The target is a bacterial hydrogenase maturation protease, with the sequence: MKTLVLGLGNDILADDAVGILAARALKERLGGVADVQETSWHGVALLELFIGYERAILLDAVMTGKHAPGTVIEINPDDLAPIQGASPHFTGLPEMIAMAKELELEFPENFRIFAVEVADPHTIGGEMTPAVRDAIPALCDRVCAALGEPPAKS

The starting design is a helical minibinder of 86 residues: SLYALVKKIGEEFKKKNMNKEEKRAFAEEKKNLVKDYMKERGIPEEFVDFMAKLFDEMAENLSAPFFKFLEEVAENIDKVMERRAQ

Predicted complex (target, then binder):
Amino acid sequence: MKTLVLGLGNDILADDAVGILAARALKERLGGVADVQETSWHGVALLELFIGYERAILLDAVMTGKHAPGTVIEINPDDLAPIQGASPHFTGLPEMIAMAKELELEFPENFRIFAVEVADPHTIGGEMTPAVRDAIPALCDRVCAALGEPPAKS
Amino acid sequence: SLYALVKKIGEEFKKKNMNKEEKRAFAEEKKNLVKDYMKERGIPEEFVDFMAKLFDEMAENLSAPFFKFLEEVAENIDKVMERRAQ
């Protein structure tokens, strides 16, 4: 099953690096199982990266205000529209998904989103919030579980 | 066809060696060309807006793979328009 794991974010913006760092941590664990990539791209242009994959997992930072920083959550793609403001990387994703269906493009049938609730995704050159940094192993374990892969060595 | 127009734009892109500013200008020019073509053919505004956003979001990062992706999008828009006309 051709699989993409895509970390979204910007590694110079404090907590907004969490998806990027999780993708980097996953590259070795998922060698041969998935293509693991990272990007700071936004919006509908992300569609180019998804085309041709059967399964995709998206990793991102969110600021919903509903969870403690460092909480790992799975977001249902059908619920993206009401929470687009929770991440700049979600802007345009509901339109992207809808357009891929309307144009019958080869968009992944299995599309999942894992995110970390963050405290500071804005400070340029800022350090990651300790609770958010400490969530990266749990985020990676959730991704591996979703793919049927063993948890990290201890 | 929209596909044929986008293919010509991609071929023109391959002949040029552009910096970021030149890519932005190329993207703006070709975005407007594509939008005008689509509007003249009665292509729905939702498809026009989608194509325009693709150009806008990738304006500084134009590449041959991007134009190949645009060709696929354009081809599928052409197919949808053919089906709706039947």
């Amino acid at each position: 099953m051709k699989t993409l794991v895509l970390g979204l974010g910007n590694d110079i913006l404090a907590d907004d690096a969490v998806g990027i760092l999780a993708a980097r941590a996953l590259k070795e664990r998922l060698g041969g199982v998935a293509d693991v990539q990272e990007t700071s791209w936004h919006g509908v242009a992300l569609l180019e990266l998804f085309i041709g994959y059967e399964r995709a997992i998206l990793l991102d930072a969110v600021m919903t205000g509903k969870h403690a920083p460092g909480t790992v959550i799975e977001i249902n793609p059908d619920d993206l529209a009401p929470i687009q403001g929770a991440s700049p990387h979600f802007t345009g994703l509901p339109e992207m998904i809808a357009m891929a269906k309307e144009l019958e493009l080869e968009f992944p049938e299995n599309f999942r989103i894992f995110a970390v609730e963050v405290a500071d995704p804005h400070t340029i050159g800022g350090e990651m919030t300790p609770a958010v940094r400490d969530a990266i192993p749990a985020l990676c374990d959730r991704v591996c579980a979703a793919l049927g892969e063993p948890p990290a060595k201890s | 066809s929209l596909y044929a127009l986008v293919k010509k734009i991609g071929e023109e892109f391959k002949k040029k060696n552009m910096n970021k500013e030149e890519k932005r200008a190329f993207a703006e020019e070709k975005k407007n060309l594509v939008k005008d073509y689509m509007k003249e053919r009665g292509i729905p505004e939702e498809f026009v807006d989608f194509m325009a956003k693709l150009f806008d979001e990738m304006a500084e990062n134009l590449s041959a793979p991007f134009f190949k992706f645009l060709e696929e999008v354009a081809e599928n828009i052409d197919k949808v328009m053919e089906r709706r006309a039947q």

The target site has a nonpolar middle made of the helical residues V44, A45, L47, I51, M99 and L103, with acidic E48, E95 and E102 alongside. One neighboring loop carries W41, H42 and G43, and another carries E104, L105 and E106.

The binder meets this surface with helices 3 and 4. From helix 3, F47, F50 and L54 cover nonpolar target side chains, while E57 hydrogen-bonds to the target's backbone. From helix 4, F69 rests against target L47, E48 and I51, and I77 and V80 against target L103.

All structures and binding changes here come from computer prediction, with nothing measured in a lab. Every swap is in the binder and is made on the best design so far.

Would E46Q/L54M/I77S/V80I leave the binder holding the target any differently from the starting design?

Result: Yes, it is predicted to bind more weakly. Q46 replaces a like-charge encounter with target E102 by a hydrogen bond, M54 still meets target V44, and I80 reaches target L103 and E104. However, the small, polar S77 only grazes L103, and binder E57 loses its hydrogen bond to target A45. Either loss could matter, but the swaps cannot be judged separately.

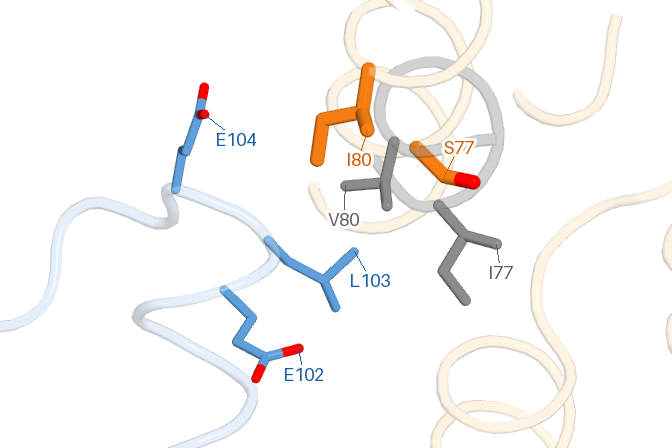
V80I and I77S beside target E102, L103 and E104, with old side chains gray, new ones orange and target residues blue. Throughout, dashed lines are the polar contacts of just the one model drawn; the text goes by what most predictions agree on, which may be fewer bonds.

If I77D were adopted, would it be worth keeping for binding?

Result: No, predicted binding declines sharply. I77 in helix 4 lies against target L103, and with aspartate there the binder cannot be placed reliably. Pressing a charge against leucine, near acidic target residues, is probably costly.

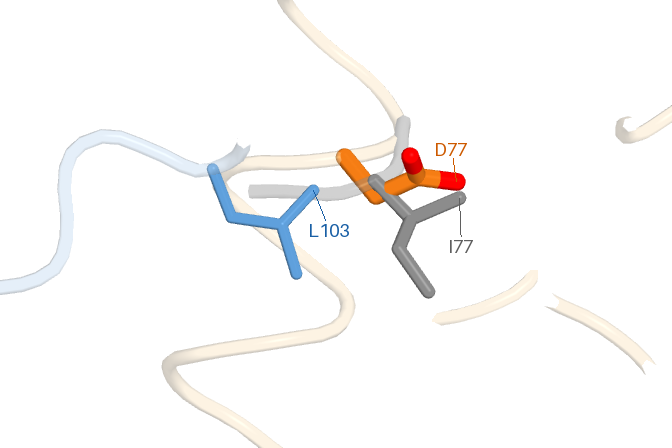
I77D beside target L103, with the variant laid onto the earlier design's pose.

True or false: compared with the starting design, N76V changes binding very little.

Result: False; modelled binding deteriorates greatly. N76 in helix 4 touches target L103 and L105 and hydrogen-bonds to the L103 backbone. The valine design has no dependable binding position, so the cause is uncertain, though a branched, nonpolar side chain may fit poorly beside this loop.

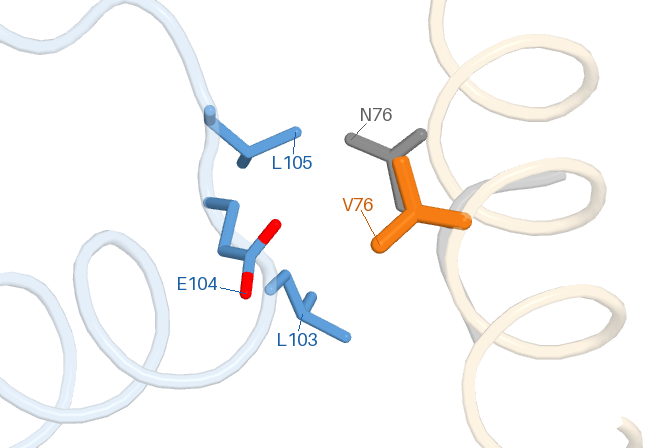
N76V near target L103, E104 and L105.

Would F50Y/E57T/F69L/R83K make the binder bind any differently?

Result: Yes, far more weakly in the prediction, which finds no trustworthy arrangement of the complex. Beforehand, F50 covers target V44, L47 and M99, E57 bonds to the backbone of target V44 and A45, F69 covers target L47, E48 and I51, and R83 pairs with target E104. Even fairly mild swaps may add up when spread across a whole interface.

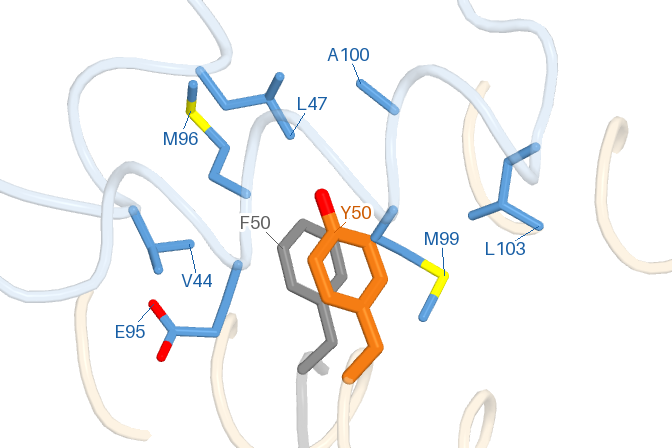
F50Y among target residues including V44, L47, M99 and L103.

Would K53S/L54K/F69H/V80G be worth keeping for the sake of binding?

Result: No, computed binding falls steeply, and the binder's placement becomes uncertain. Serine cannot reproduce the salt bridge from K53 to target E95. The other swaps remove nonpolar side chains from target V44, L47 and L103, so several losses plausibly contribute.

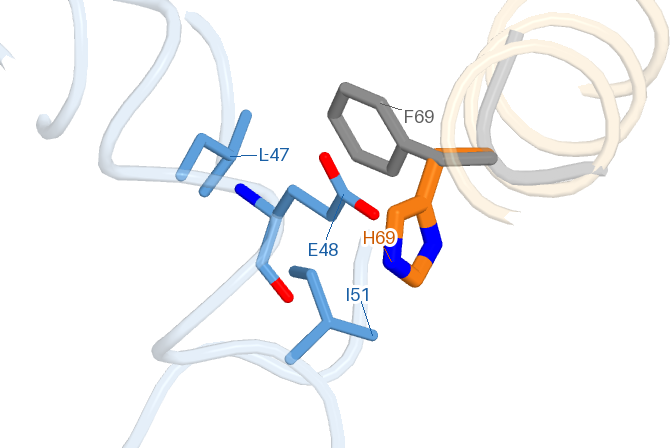
F69H overlaid on the earlier design's pose, near target L47, E48 and I51.

True or false: E72Y makes very little difference to binding.

Result: False; predicted binding improves, and E72Y is carried forward. E72 in helix 4 touches only target L105. Tyrosine keeps that contact, reaches target I51 and hydrogen-bonds to the backbone of target E106. A ring with a polar tip seems to suit this mixed surface better than a negative charge does, even though binder N76 gives up its hydrogen bond to target L103.

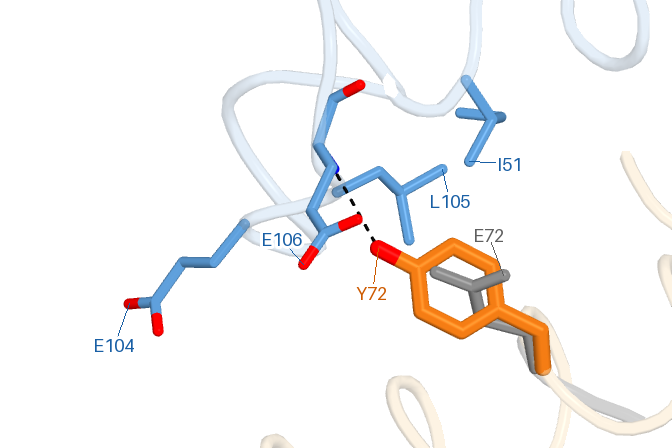
E72Y with target I51, E104, L105 and E106.

Would E57Y bind any differently from the best design so far?

Result: Yes, it is expected to bind much more weakly. Tyrosine gains a hydrogen bond to target H42 but forfeits those that E57 makes to the backbone of target V44 and A45. These residues begin a helix, where exposed backbone NH groups typically welcome a carboxylate, which probably explains the poor trade.

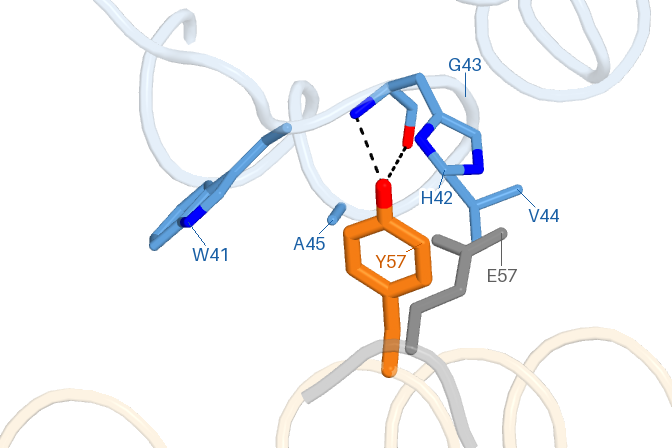
E57Y beside target W41, H42, G43, V44 and A45.

If F69S were adopted, would it earn its place?

Result: No, modelled binding drops a long way. The phenylalanine ring spans target L47, E48 and I51, whereas serine scarcely reaches target A45 and E48. Binder E57 also loses its hydrogen bond to A45, suggesting that the ring helps seat the binder as well as covering nonpolar surface.

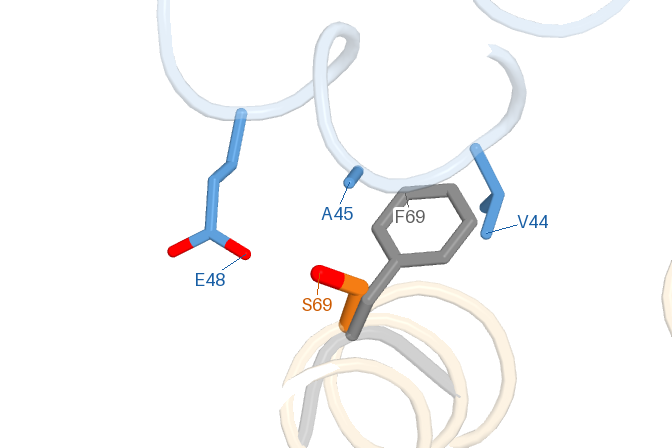
F69S near target V44, A45 and E48, with the old binder laid onto the new pose.

True or false: against the best design so far, E57M changes binding very little.

Result: False; predicted binding deteriorates badly. Methionine lies against target H42, V44 and A45 but does not replace glutamate's hydrogen bonds to the backbone. As with tyrosine, filling the space appears to be insufficient.

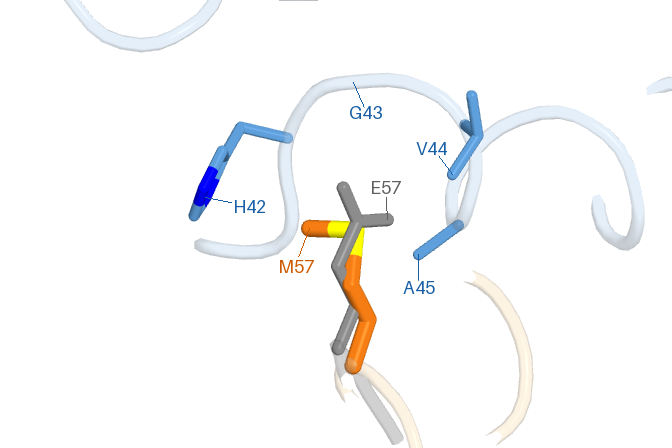
E57M next to target H42, G43, V44 and A45.

Would F50H/F69H/Y72V/V80E alter how the binder holds the target?

Result: Yes, the computed hold is far weaker, with no reliable docking position. More polar histidines replace the phenylalanines around target L47, valine lacks the reach of Y72 toward target I51 and E106, and a charge replaces V80 beside target L103. Lost nonpolar contact is a likely cause, though no single swap can be blamed.

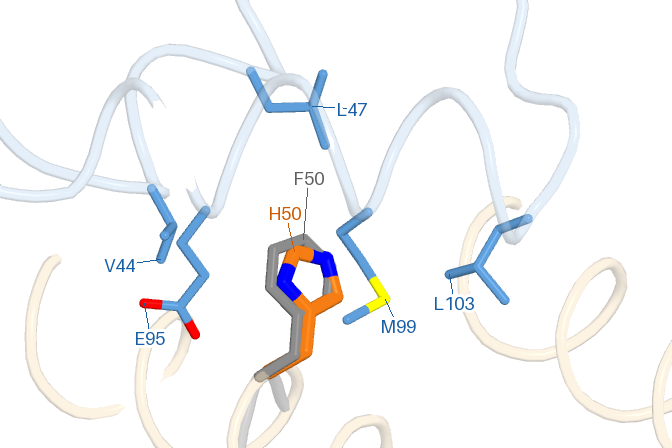
F50H overlaid on the earlier design's pose, with target V44, L47, E95, M99 and L103.

If E46Q were adopted alone, would it be worth keeping?

Result: Not especially; predicted binding barely changes, and E46 stays. In helix 3, glutamine removes a negative charge near target E102, hydrogen-bonds to it and touches target M99. The chemistry looks attractive, but water may already soften the repulsion and compete for the new bond.

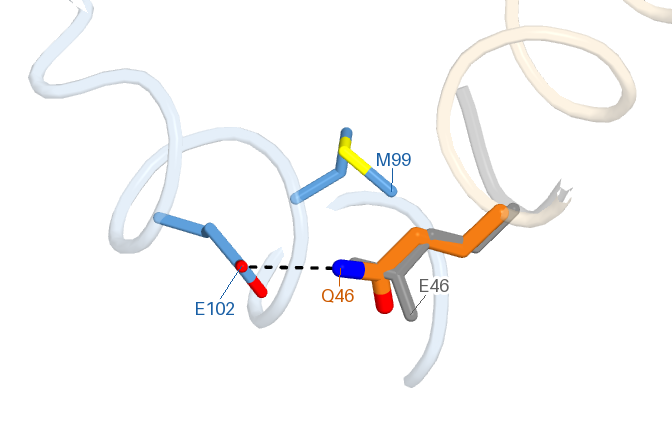
E46Q beside target M99 and E102.

True or false: E46R/F50W/K53M/F69H leaves binding nearly unchanged.

Result: False; modelled binding becomes much weaker. R46 gains a salt bridge to target E102, and H69 a hydrogen bond to target E48. Yet W50 shifts from target V44 and L47 toward A98 and E102, M53 cannot form the salt bridge to target E95, and H69 misses target I51. Binder E57 also loses its bond to V44. The new polar contacts apparently cannot offset these losses.

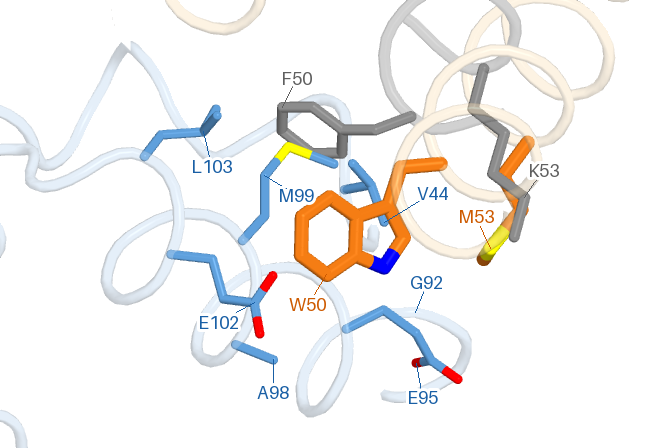
F50W and K53M among target residues including V44, E95, A98, M99 and E102.

Would F50Y/K53R/F66N/Y72F bind any differently from the best design so far?

Result: Yes, more weakly, according to the prediction. Y50 adds a hydrogen bond to the backbone of target V44, N66 adds one to target E48, and R53 preserves the salt bridge to target E95. However, F72 lacks the hydroxyl that bonds to target E106, and binder M58 comes away from target W41 and A45. These losses may outweigh the gains.

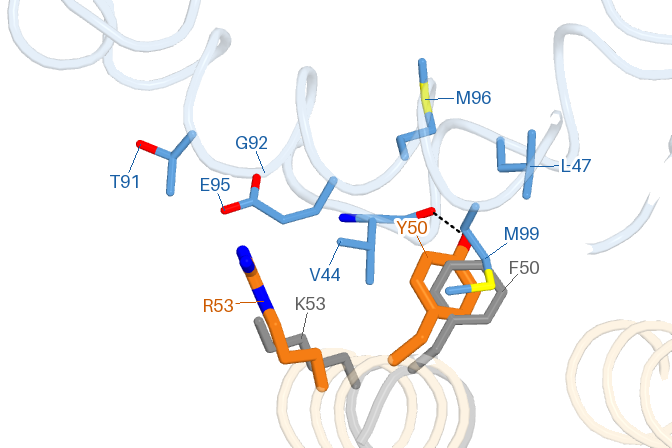
F50Y and K53R with target residues including V44, L47, E95 and M99.

Would adopting F47L/M58D/F69Y/R83P be worthwhile for binding?

Result: No, predicted binding declines severely, and no convincing complex emerges. The swaps shrink F47, which covers target M99, E102 and L103, put a charge where M58 meets target W41 and A45, and add a hydroxyl to F69. Proline also removes the salt bridge to target E104 and may distort binder helix 4. Their separate effects are unknown.

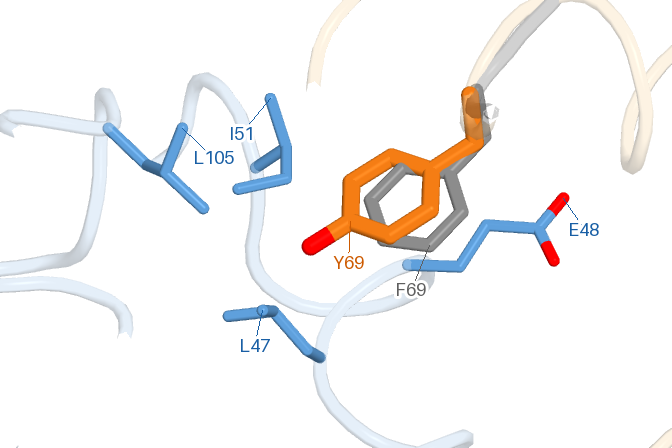
F69Y laid onto the earlier design's pose, beside target L47, E48, I51 and L105.

True or false: F66Y changes binding to the target very little.

Result: False; computed binding improves, and F66Y joins E72Y in the best design so far. F66 in helix 4 only brushes target E48, while tyrosine settles against both A45 and E48. Elsewhere, binder K53 picks up contact with target V44. The hydroxyl may suit this partly polar edge, although no hydrogen bond from it is seen.

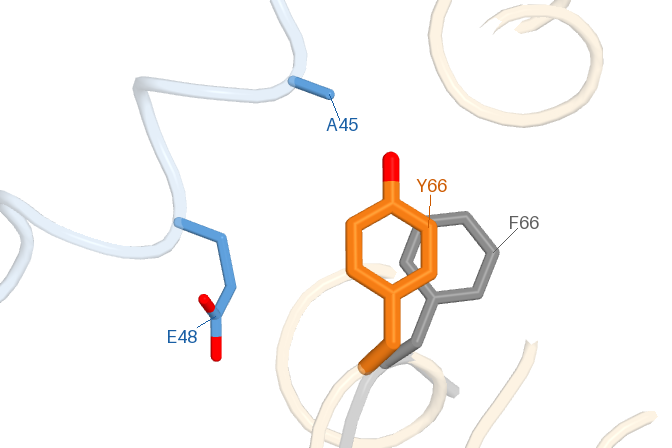
F66Y beside target A45 and E48.

Would N76R leave the binder gripping the target any differently?

Result: Yes, the predicted grip is far weaker. Arginine keeps asparagine's contact with target L105 and hydrogen-bonds to the backbone of target L103. Across the interface, however, binder E57 loses its hydrogen bonds to target V44 and A45. The longer side chain may shift the binder in this design, so that a local gain brings a distant loss.

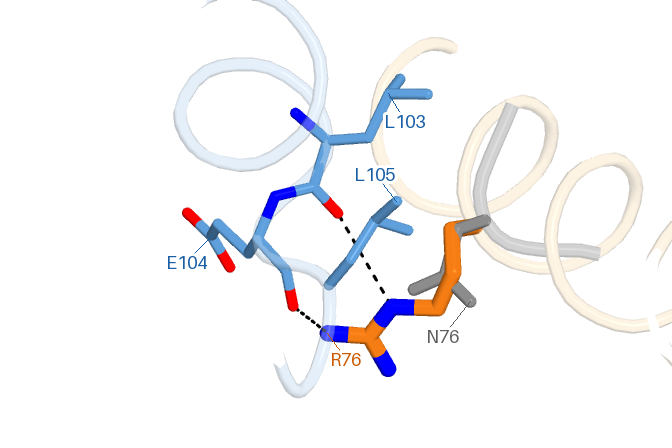
N76R next to target L103, E104 and L105.

If L54W were adopted, would binding make it worth keeping?

Result: No, expected binding declines greatly, and where the binder sits becomes unclear. L54 in helix 3 rests on target V44, and the much bulkier tryptophan probably has too little room there.

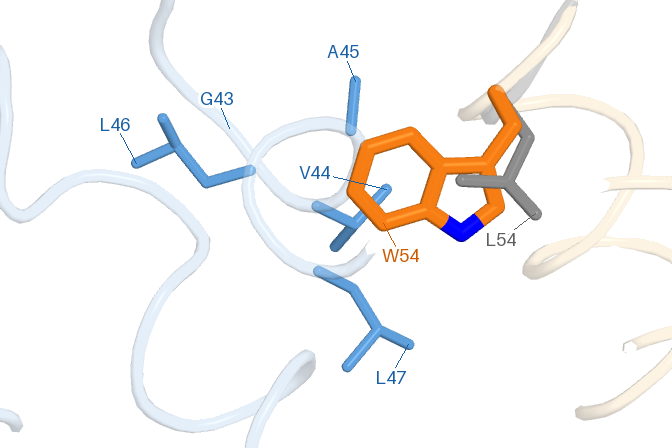
L54W overlaid on the earlier design's pose, along target G43 through L47.

True or false: L54I/E57L/Y66R/R84H has very little effect on binding.

Result: False; modelled binding deteriorates sharply. R66 forms a salt bridge with target E48, but I54 hardly meets target V44, L57 cannot hydrogen-bond to the target backbone, and H84 loses the salt bridge to target E102. The decline fits the other replacements of E57, though the accompanying swaps may share the cost.

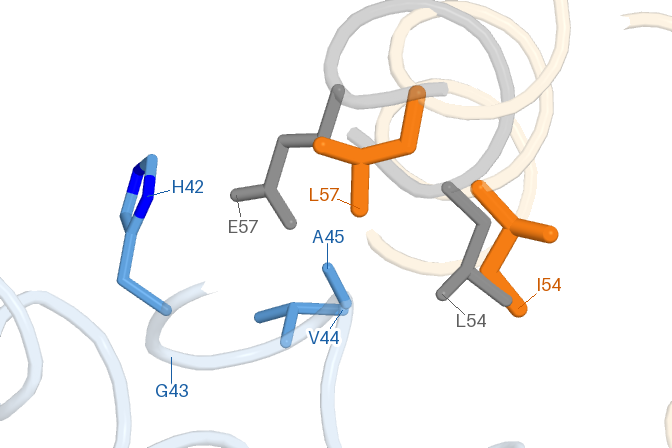
E57L and L54I near target H42, G43, V44 and A45.

Would K7E/L33E/M58R/N76R bind any differently from the best design so far?

Result: Yes, it is predicted to bind more strongly, and all four swaps are kept. R76 hydrogen-bonds to the backbone of target L103, touches L105 and now forms a salt bridge with E104. R58 retains methionine's contacts with target W41 and A45, and binder N61 also reaches W41. E7 and E33, in binder helices 1 and 2, make no lasting target contact, like the residues they replace. Binder E57 keeps the hydrogen bonds it loses with N76R alone, which may explain the contrast, but the contacts do not reveal which companion swap allows this.

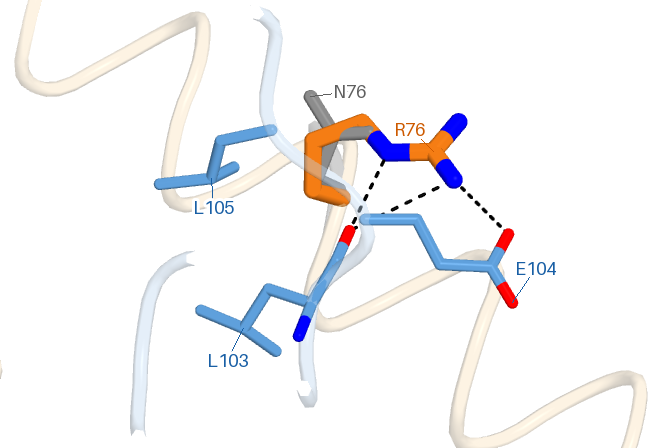
N76R within the combined design, beside target L103, E104 and L105.

The best design overall carries K7E/L33E/M58R/F66Y/E72Y/N76R and is predicted to bind far better than the start: SLYALVEKIGEEFKKKNMNKEEKRAFAEEKKNEVKDYMKERGIPEEFVDFMAKLFDERAENLSAPYFKFLEYVAERIDKVMERRAQ

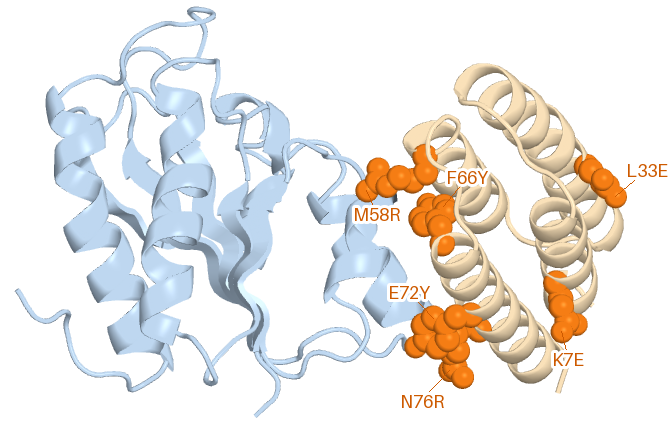
The whole final complex, with the target pale blue, the binder pale orange and side chains that differ from the start as orange spheres.

What does this target want from a binder?

The predictions favor a closely fitted nonpolar center. Binder F47, F50 and F69 lay aromatic rings across target V44, L47, I51, M99 and L103, while the aliphatic L54, I77 and V80 fill in beside V44 and L103. They also favor glutamate at binder position 57, placed to hydrogen-bond to the backbone of target V44 and A45.

Around that center, the clearest predicted gains come from tyrosines at binder positions 66 and 72, the first against target E48 and the second reaching I51, L105 and the E106 backbone. Basic binder residues K53, R83 and R84 pair with target E95, E104 and E102, respectively, though their individual worth is untested. Arginines at binder positions 58 and 76 are supported only as part of K7E/L33E/M58R/N76R.

In the binder, the predictions argue against replacing E57, shrinking F69 to a small polar residue, enlarging L54 to tryptophan, making position 77 acidic, or putting valine or arginine at position 76 as a lone swap. They favor new contacts at the rim when the nonpolar center and the hydrogen bonds of E57 stay in place.